Scientist: The target is a phosphoesterase from Bacillota.

Target sequence: MRILVISDTHKRIKHVMDLMEGDHRFDRIFHLGDLVRDAHDIESLFDIPIDYVAGNCDWGEINVPTEKVVFIQGKKILLTHGHHYYVKHGTNMLKALAKKENYDIILYGHTHMAHEEYEGKCLILNPGSISSPRDGVASFGVLNIDEDGKIHTNIARIS

Starting binder sequence: SKKLTKEELEELVDELIDDFSDKIYMLLDIMKAQGFSLEEQRKIIKAFIEAAIKNAESELLRKDLEENLKGFEKRYEVLKKQQQ

Structure prediction before any mutation:
């Protein structure tokens, strides 16, 4: 299963549209918030399953949860924007959560900066912002989970 | 000093709104931990956003802050109904 992981689109989905209109083949999209309206727009433009959560700028999205647990190929995956875990101050709360809840993958956003690390078996990944990077380079995540549950991931940069 | 393009200004305003919204969540977390009622939380956060609107030096920033206030009031109404 090949998953596009995006976050912090902030009213600009041009790069997402370019990816989806190109030769890329994604089975699913995870949108990690800021803004949920962008995820809705993507959903309306493309016939692809999309899971999304509310970020800190999604105040009016009253029916969208701030986090979601998804199971893919036996892997337990947390989708969160990360603002409730204070991710701008580091990933210590996400690391604690990974151990407590036995997550295989935690996907977060909010910082607009790409990041990848492991806490034990748990992959903790931030795709960065595809449209509003704070580290100078727009980015997105690609998550591959094969039939055996083996995880392959990369963060791709848009030059 | 360099003048910002419209696009650069929009990106700066988006960044300021993101940081401001993060501060509101931190303030809400503190107030909840201190035992503030939902109405007390609403009153304080509303005043905080209204002060930011009053002091906004950019029409783009002011408009986005006003949208944040509307979203906050909408969420407050949902939370109030859940208490009842």
């Amino acid at each position: 299963m090949r998953i596009l992981v995006i976050s912090d689109t902030h009213k600009r989905i041009k790069h997402v549209m370019d990816l989806m209109e190109g030769d890329h083949r994604f089975d699913r999209i995870f949108h990690l918030g800021d803004l949920v309206r962008d995820a809705h727009d993507i959903e309306s433009l493309f016939d692809i399953p999309i899971d999304y959560v509310a970020g800190n700028c999604d105040w009016g999205e009253i029916n969208v949860p701030t986090e979601k647990v998804v199971f893919i190929q036996g892997k337990k995956i947390l989708l969160t924007h990360g603002h409730h875990y204070y991710v701008k101050h580091g990933t210590n709360m996400l690391k604690a959560l990974a151990k407590k809840e036995n997550y295989d993958i935690i996907l977060y956003g909010h910082t607009h900066m790409a990041h990848e690390e492991y806490e034990g078996k748990c992959l903790i990944l931030n795709p960065g912002s595809i449209s509003s990077p704070r580290d100078g380079v727009a980015s997105f995540g690609v998550l591959n989970i094969d039939e055996d549950g083996k995880i392959h991931t990369n963060i791709a940069r848009i030059s | 000093s360099k003048k910002l393009t419209k696009e650069e200004l929009e990106e700066l305003v988006d960044e300021l709104i993101d940081d401001f919204s993060d501060k509101i969540y931190m303030l809400l977390d503190i107030m909840k931990a201190q035992g503030f009622s939902l109405e007390e939380q609403r009153k304080i956060i509303k005043a905080f956003i209204e002060a930011a609107i009053k002091n906004a030096e950019s029409e783009l920033l002011r408009k986005d802050l006003e949208e944040n206030l509307k979203g906050f009031e909408k969420r407050y109404e949902v939370l109030k109904k859940q208490q009842q």

Colleague: All structures and outcomes here are computed, with each effect inferred by comparing predicted interfaces rather than measured.

Scientist: Binder D29, on helix 1, hydrogen-bonds to target Y86. What is D29E predicted to do to complex formation?

Colleague: It should leave it about unaffected, so the parent stays. Glutamate only grazes Y86, and binder R75 loses a backbone hydrogen bond to target W59, while binder E67 gains a salt bridge to target R37. These changes may offset one another.

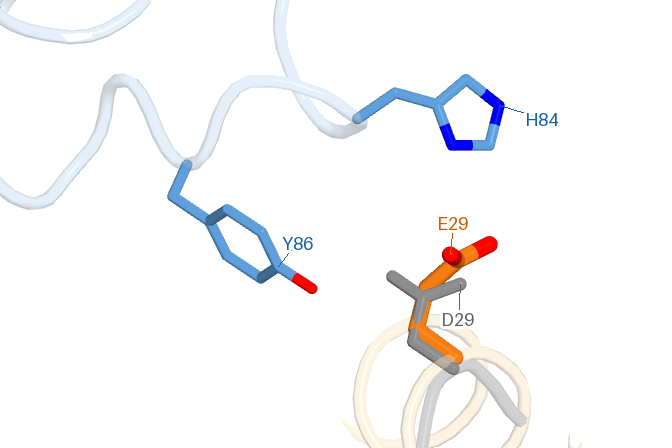
D29E near target H84 and Y86, with the old side chain gray, the new one orange and target residues blue. Each close-up shows one of several predicted models, with close polar atoms joined by dashes; only those that persist from model to model count as bonds in the text.

Scientist: Binder N68, on helix 3, just brushes target W59. How would you categorise N68V?

Colleague: As affinity-enhancing in the prediction, and it becomes the parent. Valine rests against W59, probably suiting the aromatic ring better than a polar amide does. Binder S21 also gains packing and a hydrogen bond with W59, and binder R75 bonds to the backbone of target D58.

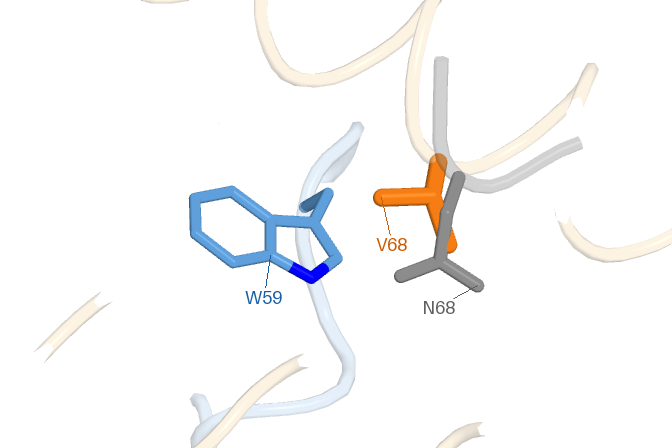
N68V beside target W59.

Scientist: On helix 1, binder Y25 lies against target N56, W59, H83 and H84, while binder L27 has no lasting contact. Does Y25H+L27M bind more tightly than the parent?

Colleague: Yes, more tightly by prediction, and both mutations carry forward. Histidine gives up H84, keeps the other contacts and adds a hydrogen bond to the N56 backbone. M27 stays off the target. The new bond is a plausible cause, though neither mutation is tested alone.

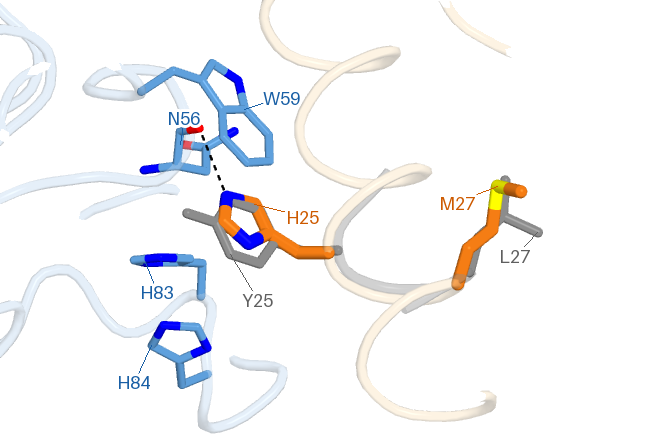
Y25H from Y25H+L27M, with target N56, W59, H83 and H84.

Scientist: Binder R75, on helix 3, hydrogen-bonds to the backbone of target D58 and W59 and leans on W59 and I62. Is R75D an improvement?

Colleague: Yes, a predicted improvement, and the new parent. Aspartate bonds to the backbone of target G60, E61 and I62 and nestles against G60 and I62. A short carboxylate can accept hydrogen bonds from a run of backbone NH groups, which may draw this loop closer. In keeping with that, binder G71 gains a backbone-to-backbone bond with G60, binder K74 meets G60, and binder L79 meets I62.

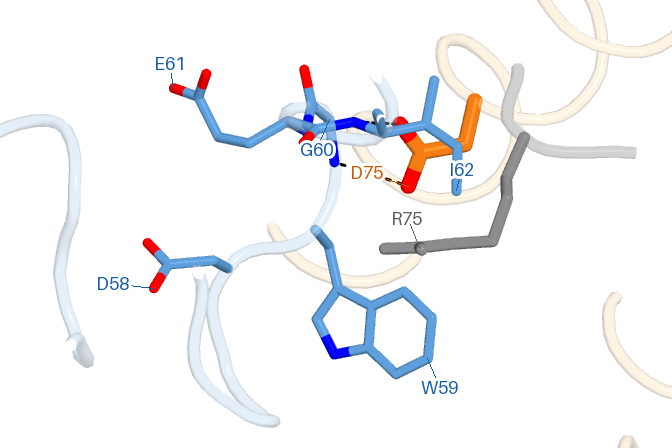
R75D with the target loop from D58 to I62.

Scientist: On helix 1, binder E15 rests against target R134. Binder D22 hydrogen-bonds to target N56 and H110 and forms a salt bridge with K88. Does E15A+D22F hold on as well as the parent?

Colleague: No, it is predicted to hold on far less well and is dropped. A15 hardly reaches R134, and F22 trades its polar bonds for contact with target H83 and Y86. Losing that network seems the likelier cause, although the mutations aren't separated.

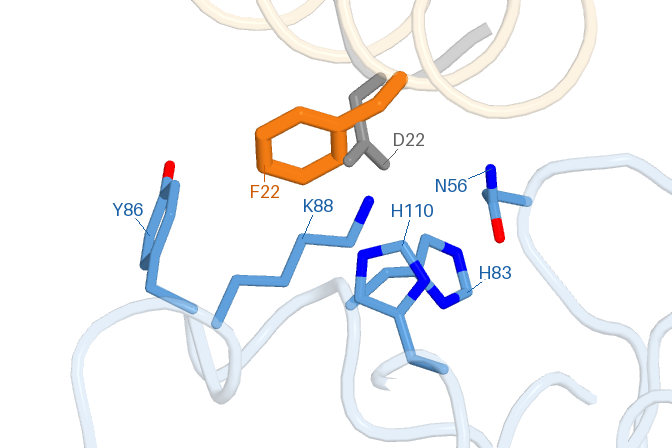
D22F with target N56, H83, Y86, K88 and H110.

Scientist: Binder D18 forms salt bridges with target K88 and R134, bonds to N56 through side chain and backbone, touches C57 and sits near the like-charged D34. Binder F72 lies against target W59. Is D18A+F72R better, worse or equivalent?

Colleague: A worse binder, as modelled, so the parent stands. A18 keeps only the backbone bond to N56. R72 still meets W59 but puts a charge where an aromatic ring was. Either mutation could be responsible.

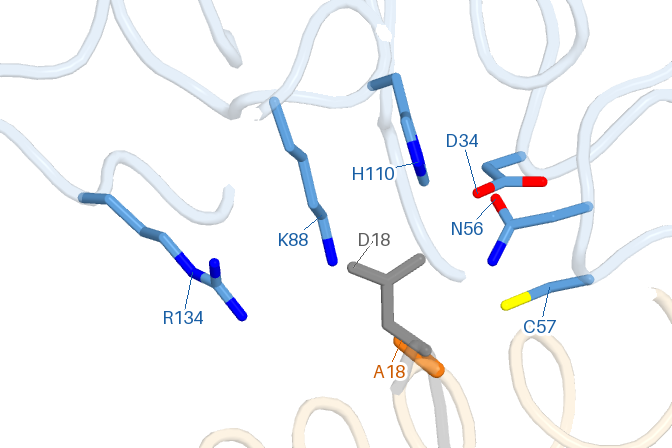
D18A with target D34, N56, C57, K88, H110 and R134.

Scientist: What does D18S, at that same aspartate, do to complex formation?

Colleague: It is predicted to leave it essentially unaffected, and isn't adopted. Serine keeps both hydrogen bonds to target N56 but loses the salt bridges and the C57 contact. Relief from repulsion by target D34 may compensate. The charge looks dispensable, so the previous setback may reflect the lost side-chain bond to N56, or F72R.

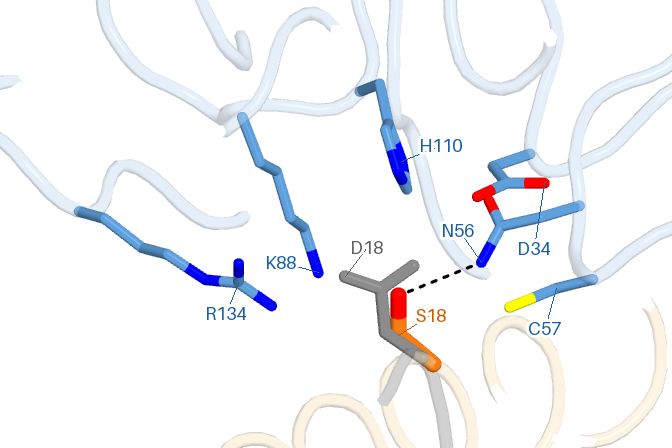
D18S with target D34, N56, C57, K88, H110 and R134.

Scientist: Binder K6 on helix 1 and A51 on helix 2 make no regular contact with the target. Which category does K6P+A51E fall in?

Colleague: Affinity-neutral, by prediction, and the parent remains. Neither new residue engages the target. Binder Q82 gains a hydrogen bond to target N63, without evident benefit.

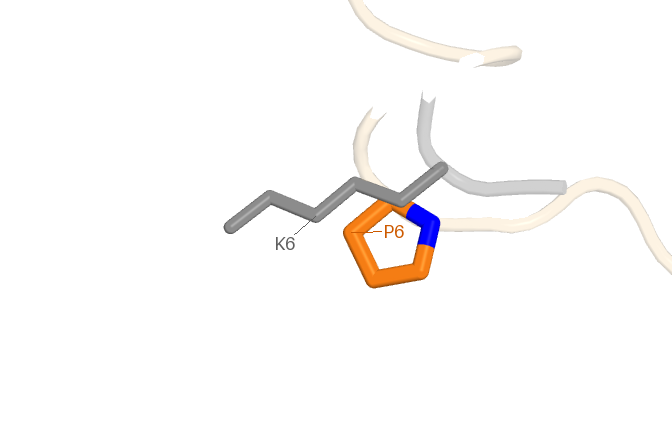
K6P, with no target residue close enough to draw.

Scientist: Binder H25 bonds to the target's N56 backbone and touches N56, W59 and H83. Binder G71 has its backbone bond with target G60. Does H25F+G71A bind more tightly?

Colleague: No, far less tightly in the prediction, and it is discarded. Phenylalanine adds contact with target H84 but cannot make the hydrogen bond. A71 meets W59 and loses the G60 bond. Binder S21 gains contact with N56, but binder K74 leaves G60, binder D75 loses target E61, and binder D64 loses its salt bridge to target K11. The methyl may push the loop away, though H25F could share the blame.

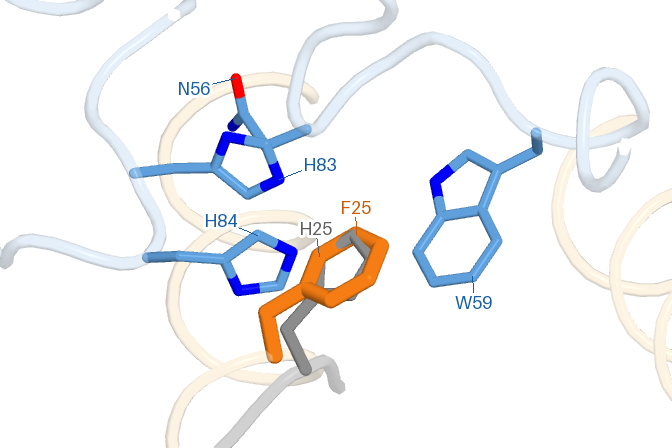
H25F with target N56, W59, H83 and H84.

Scientist: In this parent, binder D29 only skims target Y86. Does D29Y improve binding?

Colleague: No, predicted binding is neither better nor worse, so aspartate stays. Tyrosine finds no stable contact, suggesting that this position lies at the fringe of the interface.

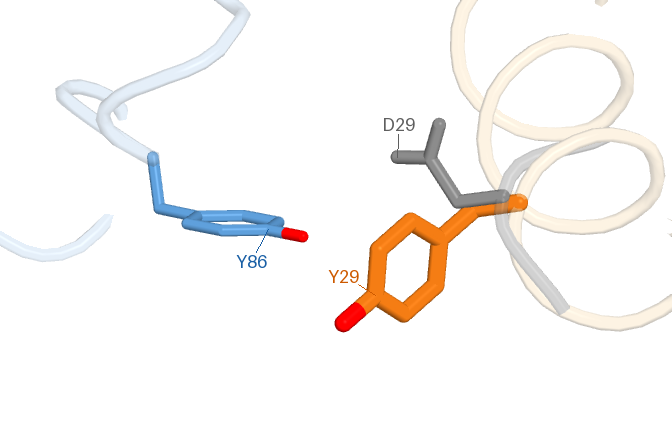
D29Y near target Y86.

Scientist: Binder I24, on helix 1, sits against target W59. Does I24L still hold on as well?

Colleague: Yes, just as well in the model, and the parent is unchanged. Leucine keeps that contact, and binder L28 also reaches W59. Either aliphatic shape seems to suit the ring.

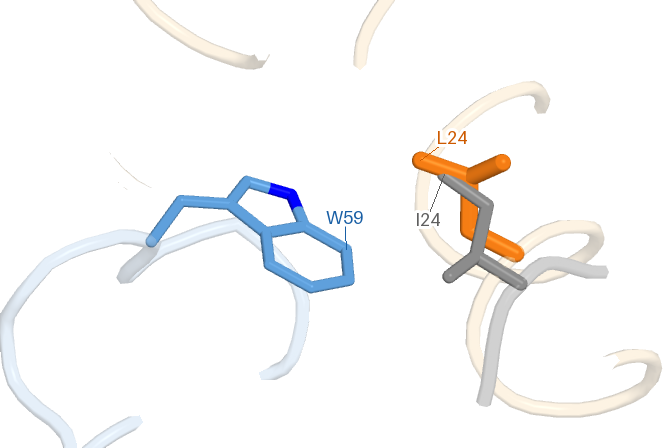
I24L beside target W59.

Scientist: Binder D64, on helix 3, has the salt bridge to target K11. How do you rate D64E?

Colleague: Equivalent in predicted binding, and it isn't taken up. Glutamate preserves the bridge, the flexible lysine presumably accommodating the extra length.

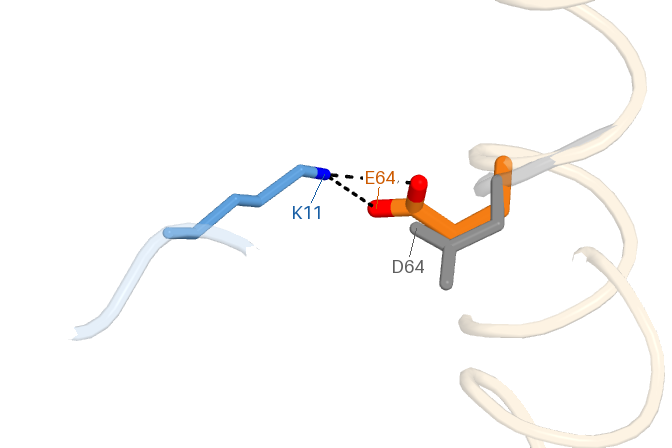
D64E beside target K11.

Scientist: Binder S21 touches target C57 and W59 and hydrogen-bonds to W59, which binder F72 also contacts. What do you predict for complex formation with S21Y+F72L?

Colleague: It is predicted to be strongly disfavoured, so we keep the parent. Y21 touches target N56, C57 and W59 but loses the hydrogen bond, and L72 still meets W59. Binder H25 gains a bond to W59 and binder L28 touches it, yet binder V68, G71 and D64 lose their contacts with target W59, G60 and K11, respectively. The bulky tyrosine may displace the loop, but a contribution from F72L can't be excluded.

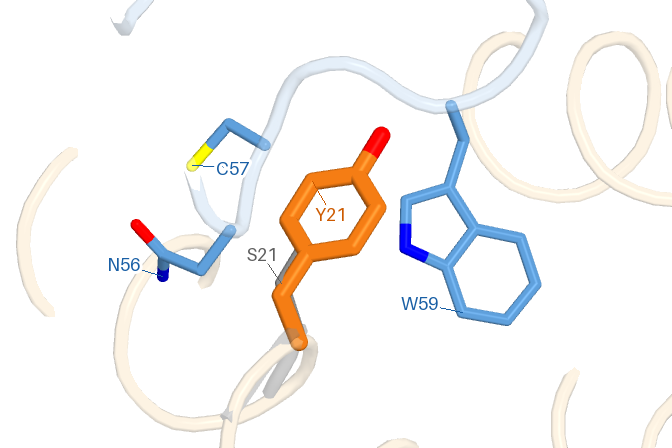
S21Y with target N56, C57 and W59.

Scientist: Binder D64 pairs with target K11, and binder V68 rests on target W59. How would you classify D64W+V68L?

Colleague: As affinity-neutral in the model, leaving the parent in place. Tryptophan scarcely reaches K11, while leucine maintains the W59 contact. Binder D14 exchanges its salt bridge with target R12 for packing and a hydrogen bond with target H10. The K11 bridge appears expendable, at least in this combination.

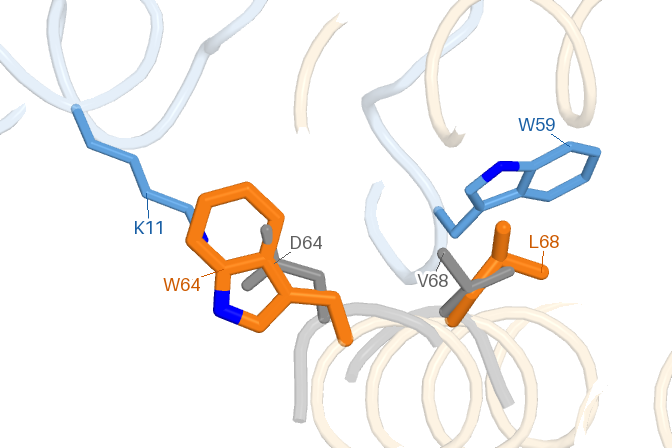
D64W+V68L with target K11 and W59.

Scientist: Back to binder E15, against target R134. Does E15Y bind more tightly than the parent?

Colleague: No, it is expected to bind about as tightly, and isn't kept. Tyrosine also lies against R134, while binder D19 loses its salt bridge to target K88. Position 15 seems not to need a negative charge, which adds to the suspicion of D22F in E15A+D22F.

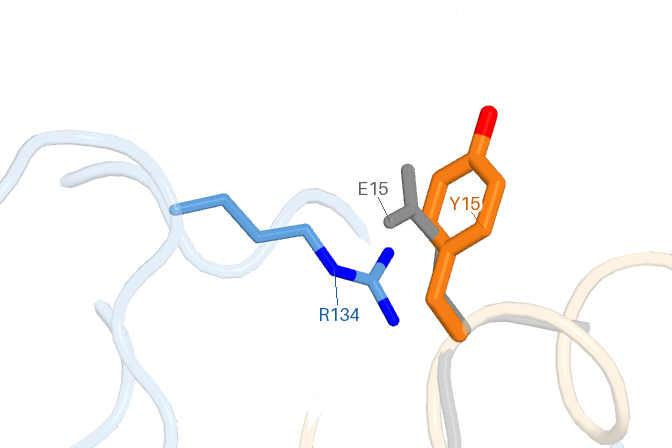
E15Y beside target R134.

Scientist: Is G71S, at the binder glycine that bonds to target G60, an improvement?

Colleague: No, a predicted regression, so glycine stays. Serine meets target W59 and loses the G60 bond. As in the G71A variant, binder K74, D75 and D64 lose their links to target G60, E61 and K11, respectively. A new bond from binder Q82 to target N63 doesn't compensate. With the mutation isolated, it appears that even a small side chain obstructs the loop's close approach.

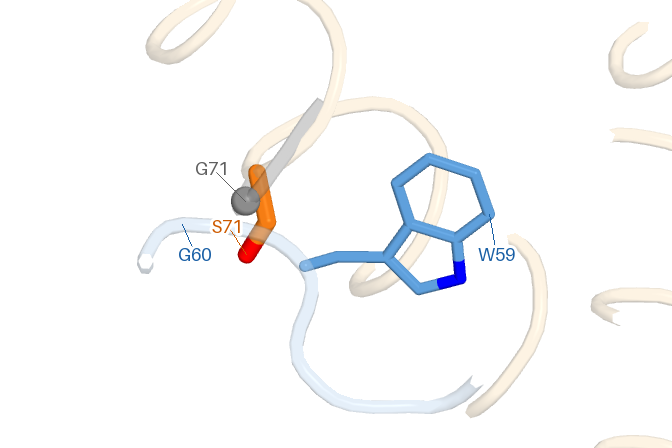
G71S with target W59 and G60.

Scientist: Binder S21 contacts target C57 and bonds to W59, and binder D75 bonds to the target backbone from G60 to I62. Does S21D+D75N hold on as well as before?

Colleague: No, its predicted hold is much weaker, and it is set aside. D21 retains serine's contacts, but N75 keeps only the G60 bond, and binder L79 leaves I62. A neutral amide probably grips backbone NH groups less well than a carboxylate. Placing a charge beside W59 with S21D could also be costly.

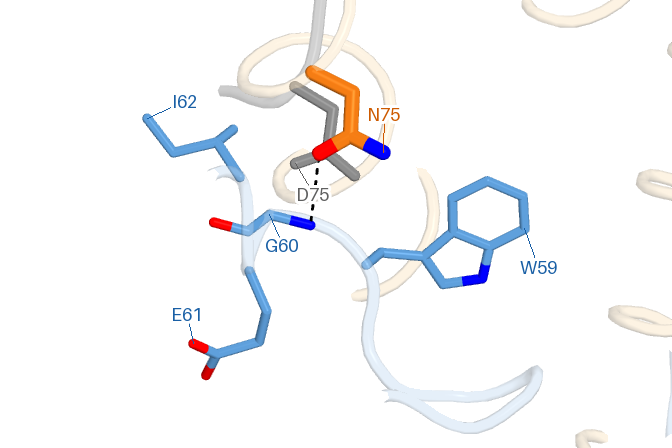
D75N with target W59, G60, E61 and I62.

Scientist: And D29H, where the binder's aspartate grazes target Y86: better, worse or equivalent?

Colleague: Equivalent, as predicted, so the parent stays. Histidine makes no persistent contact. Like glutamate and tyrosine here, it offers no apparent advantage.

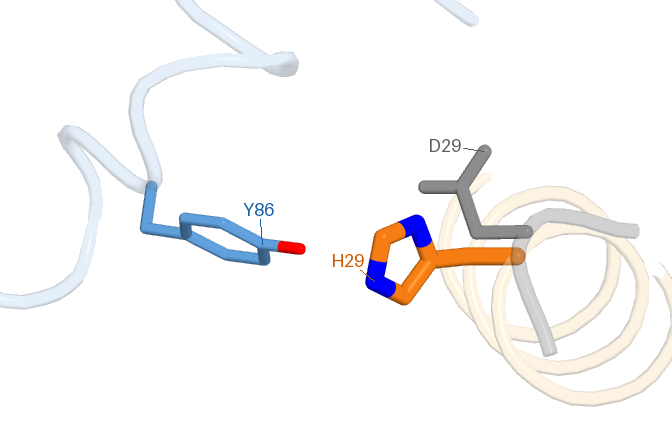
D29H near target Y86.

Scientist: Which design is best overall?

Colleague: The one carrying Y25H+L27M+N68V+R75D. It is predicted to bind far better than the start, with a confidently modelled interface.

Final binder sequence: SKKLTKEELEELVDELIDDFSDKIHMMLDIMKAQGFSLEEQRKIIKAFIEAAIKNAESELLRKDLEEVLKGFEKDYEVLKKQQQ

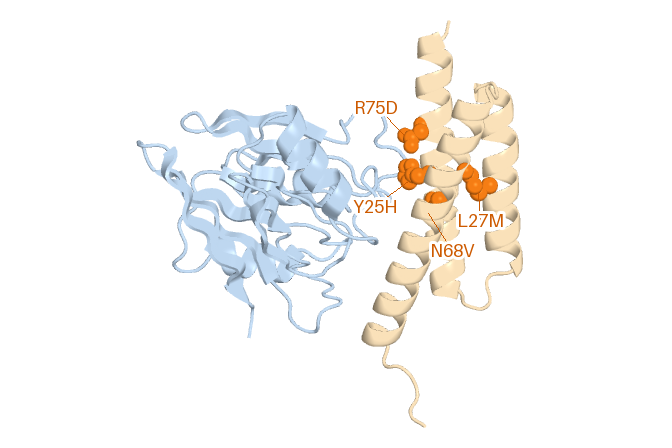
The final complex, with the target pale blue, the binder pale orange and side chains that differ from the start as orange spheres.

Scientist: What does this target want from a binder?

Colleague: The predictions favor a close fit of helices 1 and 3 around the target loop from N56 to I62. Target W59 suits nonpolar neighbours: isoleucine or leucine at binder 24, valine or probably leucine at 68, and the retained phenylalanine at 72. Binder 75 favors aspartate to grip the backbone from G60 to I62, with glycine at 71 leaving room and binder V78 and L79 against I62.

On helix 1, the favored design has a small serine at 21, histidine at 25 bonding to the target's N56 backbone, and aspartate at 22 linking target N56, K88 and H110, though these preferences rest on paired mutations. Binder 18 accepts aspartate or serine, both able to bond to N56. Binder 15, 29 and 64 tolerate quite different side chains.

The predictions argue against adding a side chain at binder 71 and, less certainly, against bulk or charge at 21, arginine at 72, or losing the side-chain hydrogen bonds at 18, 22, 25 and 75.